Researcher: The target is an antibiotic biosynthesis monooxygenase from Vibrionales, and the binder is a nanobody.

Target sequence: MDNSIFVTAELKIKDGIDREQAIKEIEQFCLDMQSEDGCLQATASYDSEDLQRVILWERYQNEAAIQAHFVMPHTQAFIEHGFADLVQAFKTQCQSQSQSQSQSQSQSQSQSAHKEGTAA

Starting nanobody: QVQLQESGGGLVQPGGSLRLSCAASGFISSDDWDSWVRQAPGEGREWVSTIKLRDGSTYYADSVEGRFTIARDNVKNTLYLLMDSLKSDDTAVYYCARIRFIPGRGFVLYWGQGTQVTVSS

The two are predicted to dock like this:
């Protein structure tokens, strides 16, 4: 229950991609993710100032659910379409007050210059 | 460039055992995850197992936990799936996949060509 894993991903819609079409694809991807066993949340939000920026808000029961997500046909299709790059992603968990000293959030802190369209 | 080639599939009776191998070429990163995925005829892909290269952590789908063991030989750059107590439901094409985390870019997937496992009574 408190072991759920949050994944927050920043995407950048590639230059030259029609934004309205990209939003349709991203919304469908979120619906497909919501159908996965072990996916508790999949929601996209769209930056009102940087029209290429999208944030994916994902939550999974456990690490196994994340592993299953990466091999789903809809995840593969989303990656292969390549209409957005993954800018950064963070993997985090809630901590209880009694355990806050012994647990840490899992995060990917590194960034690169390469652009890649994936859901975390 | 990662290239993956599975082998070791075949015909086996229920209750039998089989070892699959996946030979990989190309660069190895400690941030990589190696996975087995299977697909039965007319079905979608089903994740089977993953091993993380950094710390050797292993994960299994409920349907195979306790029966299958994922292992990796880092010197040979070879992934294994040891399958025991095979059931007819395990019949599928088995693919290996490498999932590479690239900081700032995310996950990139590489797939093999697959090897057939048939469990037939």
């Amino acid at each position: 229950m408190d072991n759920s894993i949050f994944v927050t991903a920043e995407l950048k819609i590639k230059d030259g991609i029609d934004r309205e079409q990209a939003i349709k694809e991203i919304e469908q991807f979120c619906l497909d993710m919501q159908s996965e066993d072990g996916c508790l949340q999949a929601t996209a939000s769209y930056d009102s100032e940087d029209l290429q920026r999208v944030i994916l808000w994902e939550r999974y029961q456990n690490e196994a659910a994340i592993q299953a997500h990466f091999v789903m046909p809809h995840t593969q299709a989303f990656i292969e379409h390549g209409f957005a790059d993954l800018v950064q992603a963070f993997k985090t968990q809630c901590q209880s007050q009694s355990q806050s000293q012994s647990q840490s959030q899992s995060q990917s802190q590194s960034q690169s210059a390469h652009k890649e369209g994936t859901a975390a | 460039q990662v290239q993956l080639q599975e082998s070791g599939g075949g015909l086996v009776q229920p209750g039998g055992s089989l070892r699959l191998s996946c030979a990989a070429s190309g660069f190895i990163s400690s941030d990589d995850w190696d996975s087995w995925v299977r697909q039965a005829p007319g079905e979608g892909r089903e994740w089977v197992s993953t091993i993380k290269l950094r710390d050797g952590s292993t994960y299994y789908a409920d349907s195979v936990e306790g029966r299958f063991t994922i292992a990796r030989d880092n010197v040979k750059n070879t992934l294994y799936l040891l399958m025991d107590s095979l059931k007819s439901d395990d019949t599928a094409v088995y693919y290996c996949a490498r999932i590479r985390f690239i900081p700032g870019r995310g996950f990139v997937l590489y797939w093999g060509q697959g090897t057939q496992v048939t469990v037939s009574s």

Where do they meet?

Modeller: Mainly on a helical stretch of the target. Binder W33, I99, F107 and L109 surround target F70, while framework V37, W47 and W111 meet target V71. Binder T50 lies against target Q67, and binder K52 forms a salt bridge with target E63. All structures and outcomes here are computed predictions, not measurements. Numbering is sequential along each chain, with no antibody scheme. Each variant carries swaps in the binder and is compared with the incumbent, the best design so far.

Researcher: What does G104->L do in CDR3?

Modeller: It is predicted to be tolerated, and the start remains the incumbent. Glycine has no lasting contact, and leucine only grazes target D85 and L86, apparently too lightly to matter.

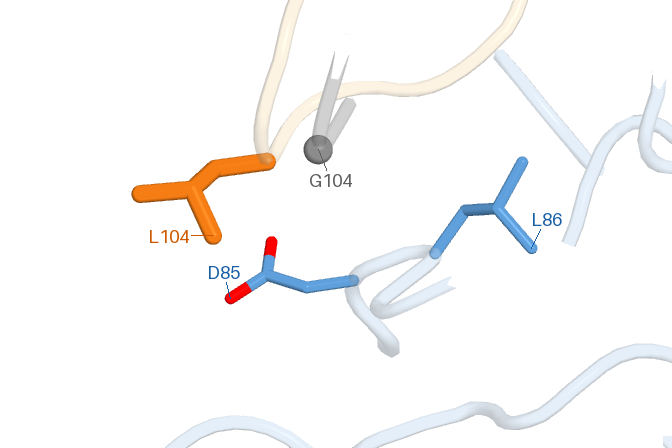
G104->L near target D85 and L86, with the old binder laid onto the new pose, the old side chain gray, the new one orange and target residues blue. The close-ups each come from a single predicted structure, whose polar contacts are dashed; some don't hold up in repeat predictions, and the text doesn't count them.

Researcher: And Y59->W in CDR2?

Modeller: That is predicted to weaken binding, so tyrosine stays. It rests against target E63, whereas the tryptophan variant cannot be placed reliably. The larger ring may not fit, though no dependable structure shows this.

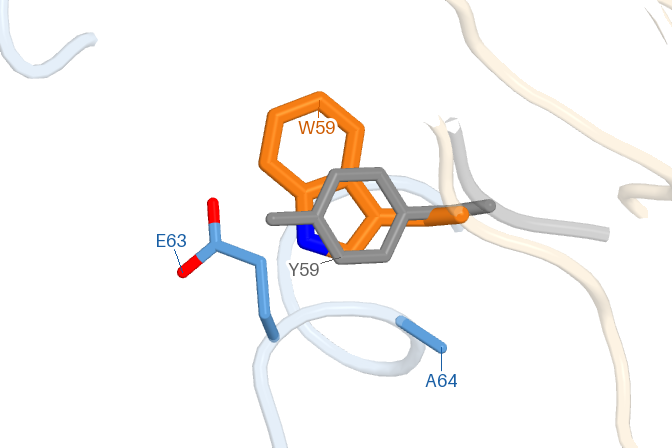
Y59->W with target E63 and A64.

Researcher: What about I99->F + V108->E in CDR3?

Modeller: Predicted binding is about unchanged, and neither swap is kept. Phenylalanine meets target F70 as isoleucine does, and position 108 has no steady partner either way. The pose shifts, so that binder R45 hydrogen-bonds to target Q76 and binder F107 reaches target I79, without net benefit.

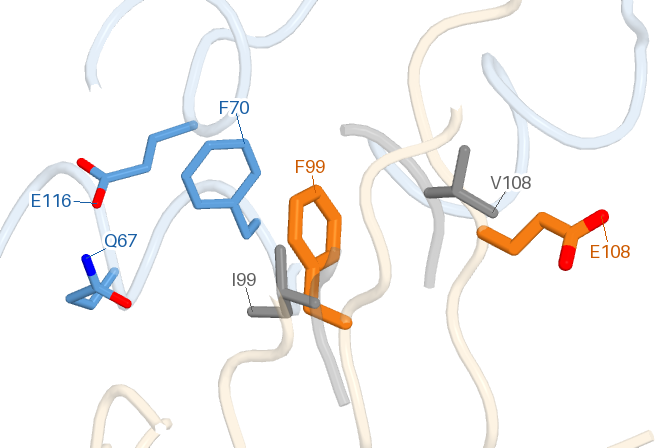
I99->F + V108->E with target Q67, F70 and E116.

Researcher: How does I102->M fare, in the same loop?

Modeller: It is predicted to strengthen binding and becomes the incumbent. Neither side chain holds a target contact, but the pose shifts and binder F101 settles against target K115. The benefit is probably indirect, through how the loop sits.

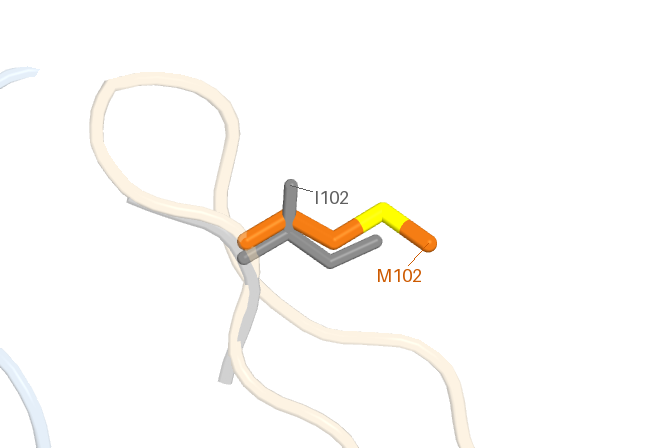
I102->M, with the old binder laid onto the new pose and no target residue close enough to draw.

Researcher: What happens with W33->Q + V108->F, in CDR1 and CDR3?

Modeller: The pair is predicted to be advantageous, and both swaps carry forward. In the incumbent, tryptophan spreads across target Q67, F70, K115 and E116. Glutamine instead hydrogen-bonds to target Q67, a natural match between amides. Position 108 still has no steady contact. As the pose moves, binder L109 gains target V71 and binder F101 leaves target K115. The hydrogen bond is a plausible cause, but neither swap is tested alone.

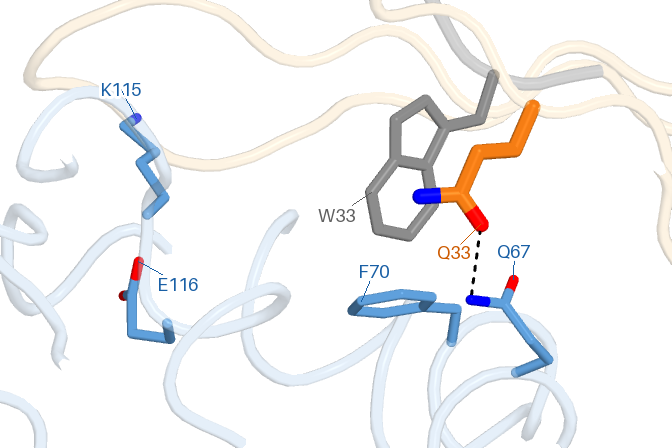
W33->Q with target Q67, F70, K115 and E116.

Researcher: And I28->T in CDR1?

Modeller: This one is predicted to be neutral, so the incumbent stands. Neither residue engages the target. Binder D31 gains a salt bridge to target K115, but binder R54 brings its positive charge near that lysine, and framework contacts with target P73 and V71 are lost. These changes may cancel.

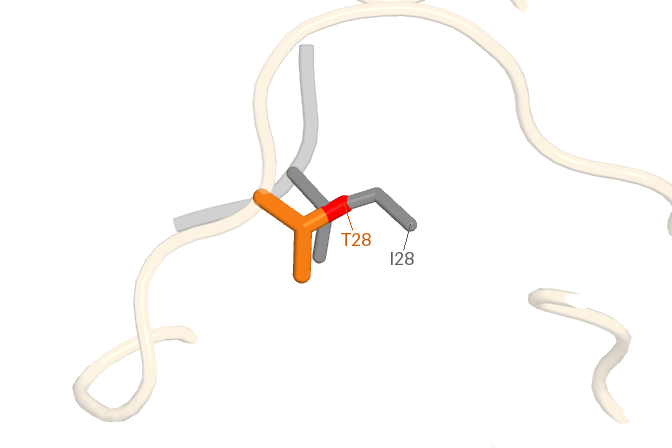
I28->T, with no target residue near enough to draw.

Researcher: What does T50->F do in CDR2?

Modeller: It is predicted to be severely damaging and is dropped. Like threonine, the ring lies against target Q67, but the pose shifts. The salt bridge from binder K52 to target E63 breaks, binder Y59 leaves target Q67, and binder L109 leaves target Q76. The extra bulk seems to push the surfaces out of register.

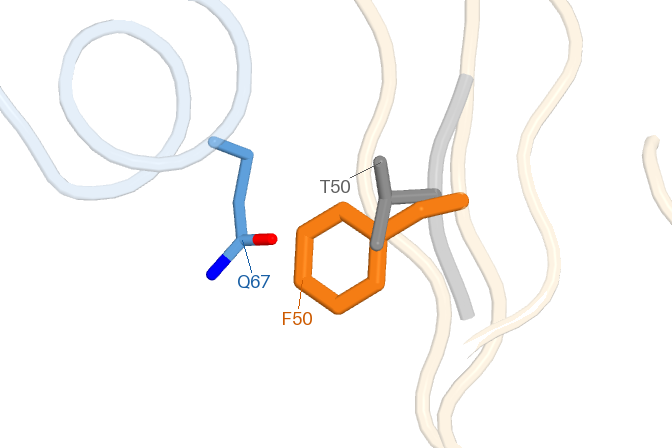
T50->F with target Q67.

Researcher: How about F101->P + M102->L in CDR3?

Modeller: Together they are predicted to weaken binding, and neither is kept. Binder F101 now rests on target F70, a contact proline loses, while position 102 stays without a partner. A backbone hydrogen bond appears between binder G104 and target L86, and binder R105 nears the like-charged target K14. Losing the aromatic contact may be the cost, though the pair does not isolate it.

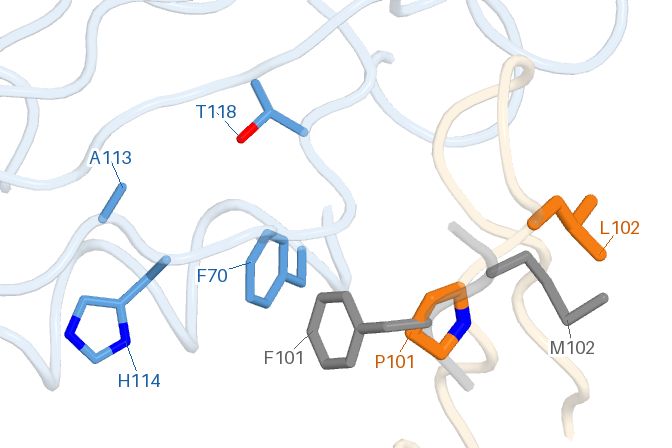
F101->P + M102->L with target F70, A113, H114 and T118.

Researcher: And M102->I, which restores the starting residue?

Modeller: The reversal is predicted to strengthen binding, making it the new incumbent. Again neither residue holds a target contact, and again the pose shifts. Binder T50 gains a hydrogen bond to target Q67, and binder R105 forms a salt bridge with target D85, although it also approaches target K14. Methionine is favored before the swaps at 33 and 108 and isoleucine after them, so the preference appears to depend on the surrounding sequence.

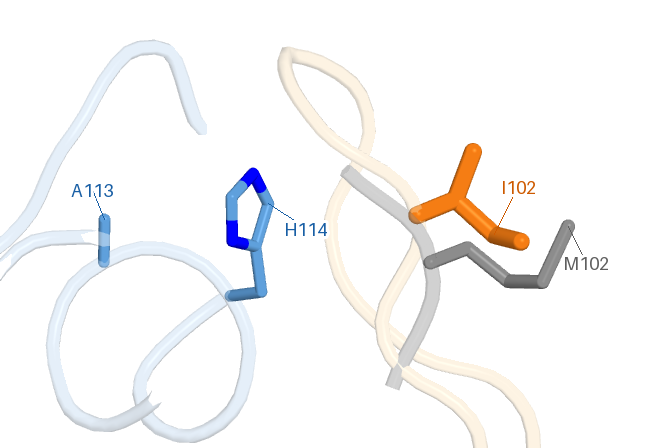
M102->I with target A113 and H114.

Researcher: What comes of Y59->K in CDR2?

Modeller: Binding is predicted to weaken sharply, so tyrosine remains. Lysine still lies against target E63, but binder K52 loses its salt bridge to that glutamate, and binder R45 loses a hydrogen bond to the backbone of target V71. A positive charge beside an acid looks attractive, yet here it may disturb a pairing already in place.

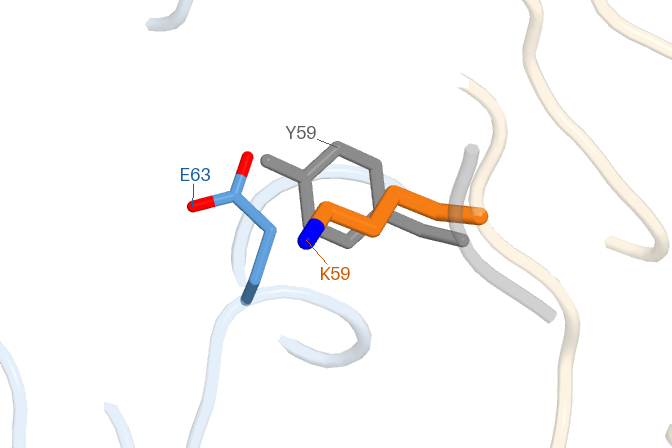
Y59->K with target E63.

Researcher: What about G106->T in CDR3?

Modeller: It is predicted to be damaging, and glycine stays. Glycine just brushes target L86, while threonine leans on target I79 in a shifted pose. Hydrogen bonds from binder R45 to target V71 and binder T50 to target Q67 disappear, and separating binder R105 from target K14 does not compensate. The loop may need glycine's small size or flexibility.

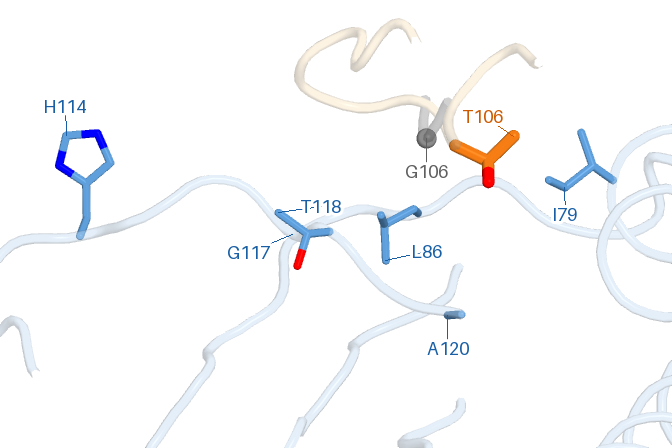
G106->T with target I79, L86, H114, G117, T118 and A120.

Researcher: And I99->D, also in CDR3?

Modeller: That swap is predicted to weaken binding greatly and is discarded. Isoleucine sits against target F70, but with aspartate no trustworthy arrangement emerges. A likely reason is the cost of stripping water from a carboxylate to put it beside a nonpolar ring.

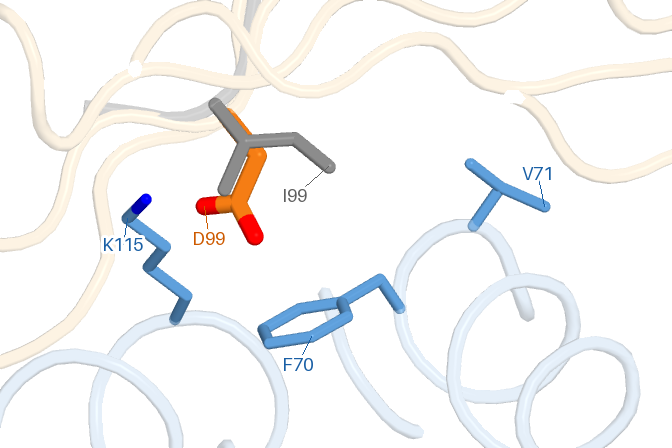
I99->D with target F70, V71 and K115.

Researcher: How does R54->D + R105->D fare, across CDR2 and CDR3?

Modeller: The pair is predicted to be highly damaging, so both arginines stay. Position 54 has no steady contact either way. Binder R105 has a salt bridge to target D85 and a backbone hydrogen bond with target L86. Aspartate loses both and, though the repulsion with target K14 goes, sets a negative charge beside target D85. Binder R45 also lets go of target V71, P73 and Q76, while binder Y59 gains target A64. The reversal at 105 is the likelier cause, but the swaps are not separated.

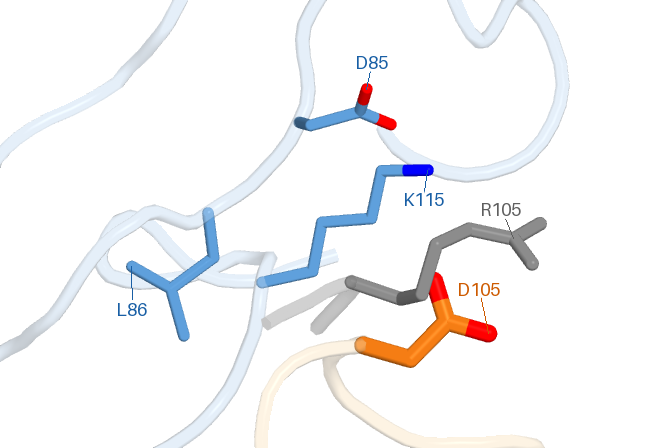
R105->D with target D85, L86 and K115.

Researcher: What does F101->T do in CDR3?

Modeller: Weaker binding is predicted, and the incumbent holds. Threonine touches target K115 in place of target F70, and binder R45 loses its hydrogen bond to target V71. Like the earlier proline variant, this suggests that the ring's contact with target F70 is useful.

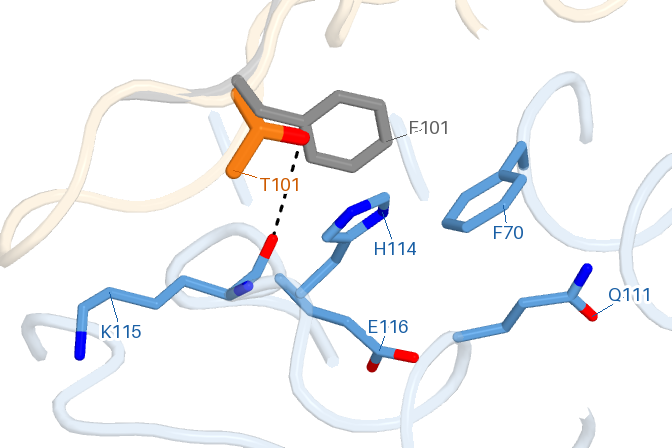
F101->T with target F70, Q111, H114, K115 and E116.

Researcher: And I99->M in that loop?

Modeller: It is predicted to be damaging and is not kept. Methionine still reaches target F70, but binder F101 no longer does, and the hydrogen bonds from binder R45 to target V71 and binder T50 to target Q67 vanish. Since phenylalanine is tolerated here in an earlier pair, branching may not be essential, but nonpolar character alone seems insufficient.

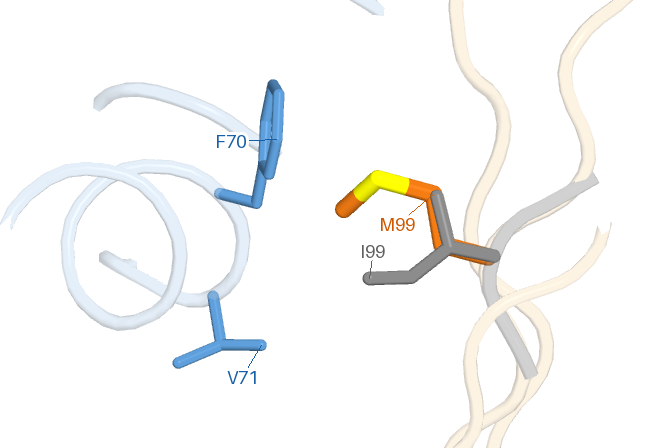
I99->M with target F70 and V71.

Researcher: What happens with T50->I in CDR2?

Modeller: A large loss in binding is predicted, so threonine stays. It both rests against and hydrogen-bonds to target Q67, whereas the isoleucine variant has no reliable placement. Isoleucine and phenylalanine both add bulk and remove the hydroxyl, so size, polarity or both may matter.

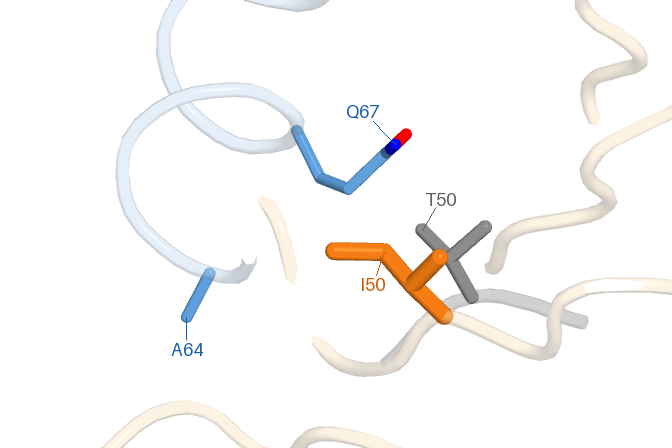
T50->I with target A64 and Q67.

Researcher: How about I102->P in CDR3?

Modeller: Proline is predicted to weaken binding, and isoleucine remains. Neither has a steady target contact, yet binder R45 loses its hydrogen bonds to target V71 and Q76, and binder T50 loses its bond to target Q67. Proline's constrained backbone may reshape the loop and unsettle distant contacts.

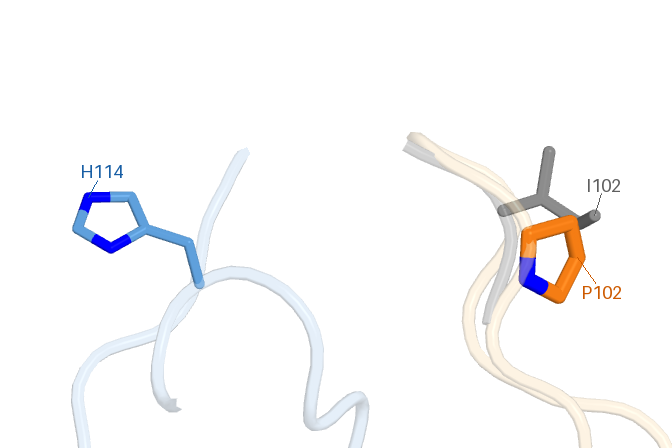
I102->P with target H114.

Researcher: Which design comes out best overall?

Modeller: The incumbent from M102->I, which differs from the start only by W33->Q + V108->F. It is predicted to bind far better than the start, with moderate confidence in the modelled interface.

Final nanobody: QVQLQESGGGLVQPGGSLRLSCAASGFISSDDQDSWVRQAPGEGREWVSTIKLRDGSTYYADSVEGRFTIARDNVKNTLYLLMDSLKSDDTAVYYCARIRFIPGRGFFLYWGQGTQVTVSS

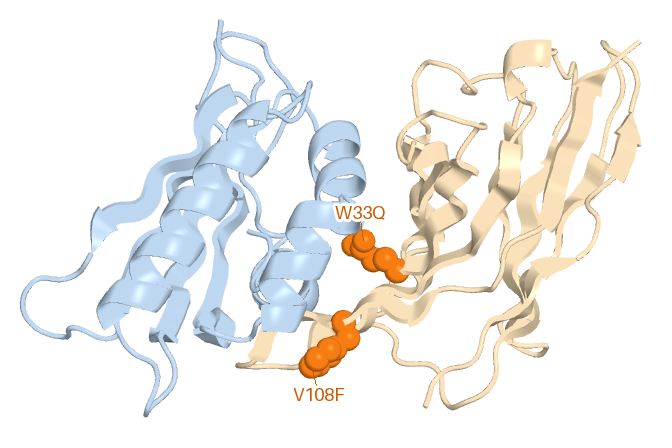
The whole final complex, with the target pale blue, the binder pale orange and side chains that differ from the start as orange spheres.

Researcher: So what does this target want from a binder?

Modeller: The predictions favor a nonpolar center, with binder I99, F101 and F107 around target F70, and binder V37, W47, L109 and W111 around target V71. At target Q67 they favor hydrogen bonding, from a small threonine at binder position 50 and from glutamine at 33, whose benefit is seen only alongside binder F108. Binder R45 adds hydrogen bonds to target Q76 and the backbone of target V71. The acids take positive partners: binder K52 for target E63, with binder Y59 alongside, and binder R105 for target D85.

In the binder, the predictions argue against larger nonpolar residues at 50, tryptophan or lysine at 59, aspartate or methionine at 99, losing the ring at 101, and making 54 and 105 acidic together. They also favor keeping glycine at 106 and avoiding proline at 102, positions that seem to matter through the shape of the loop.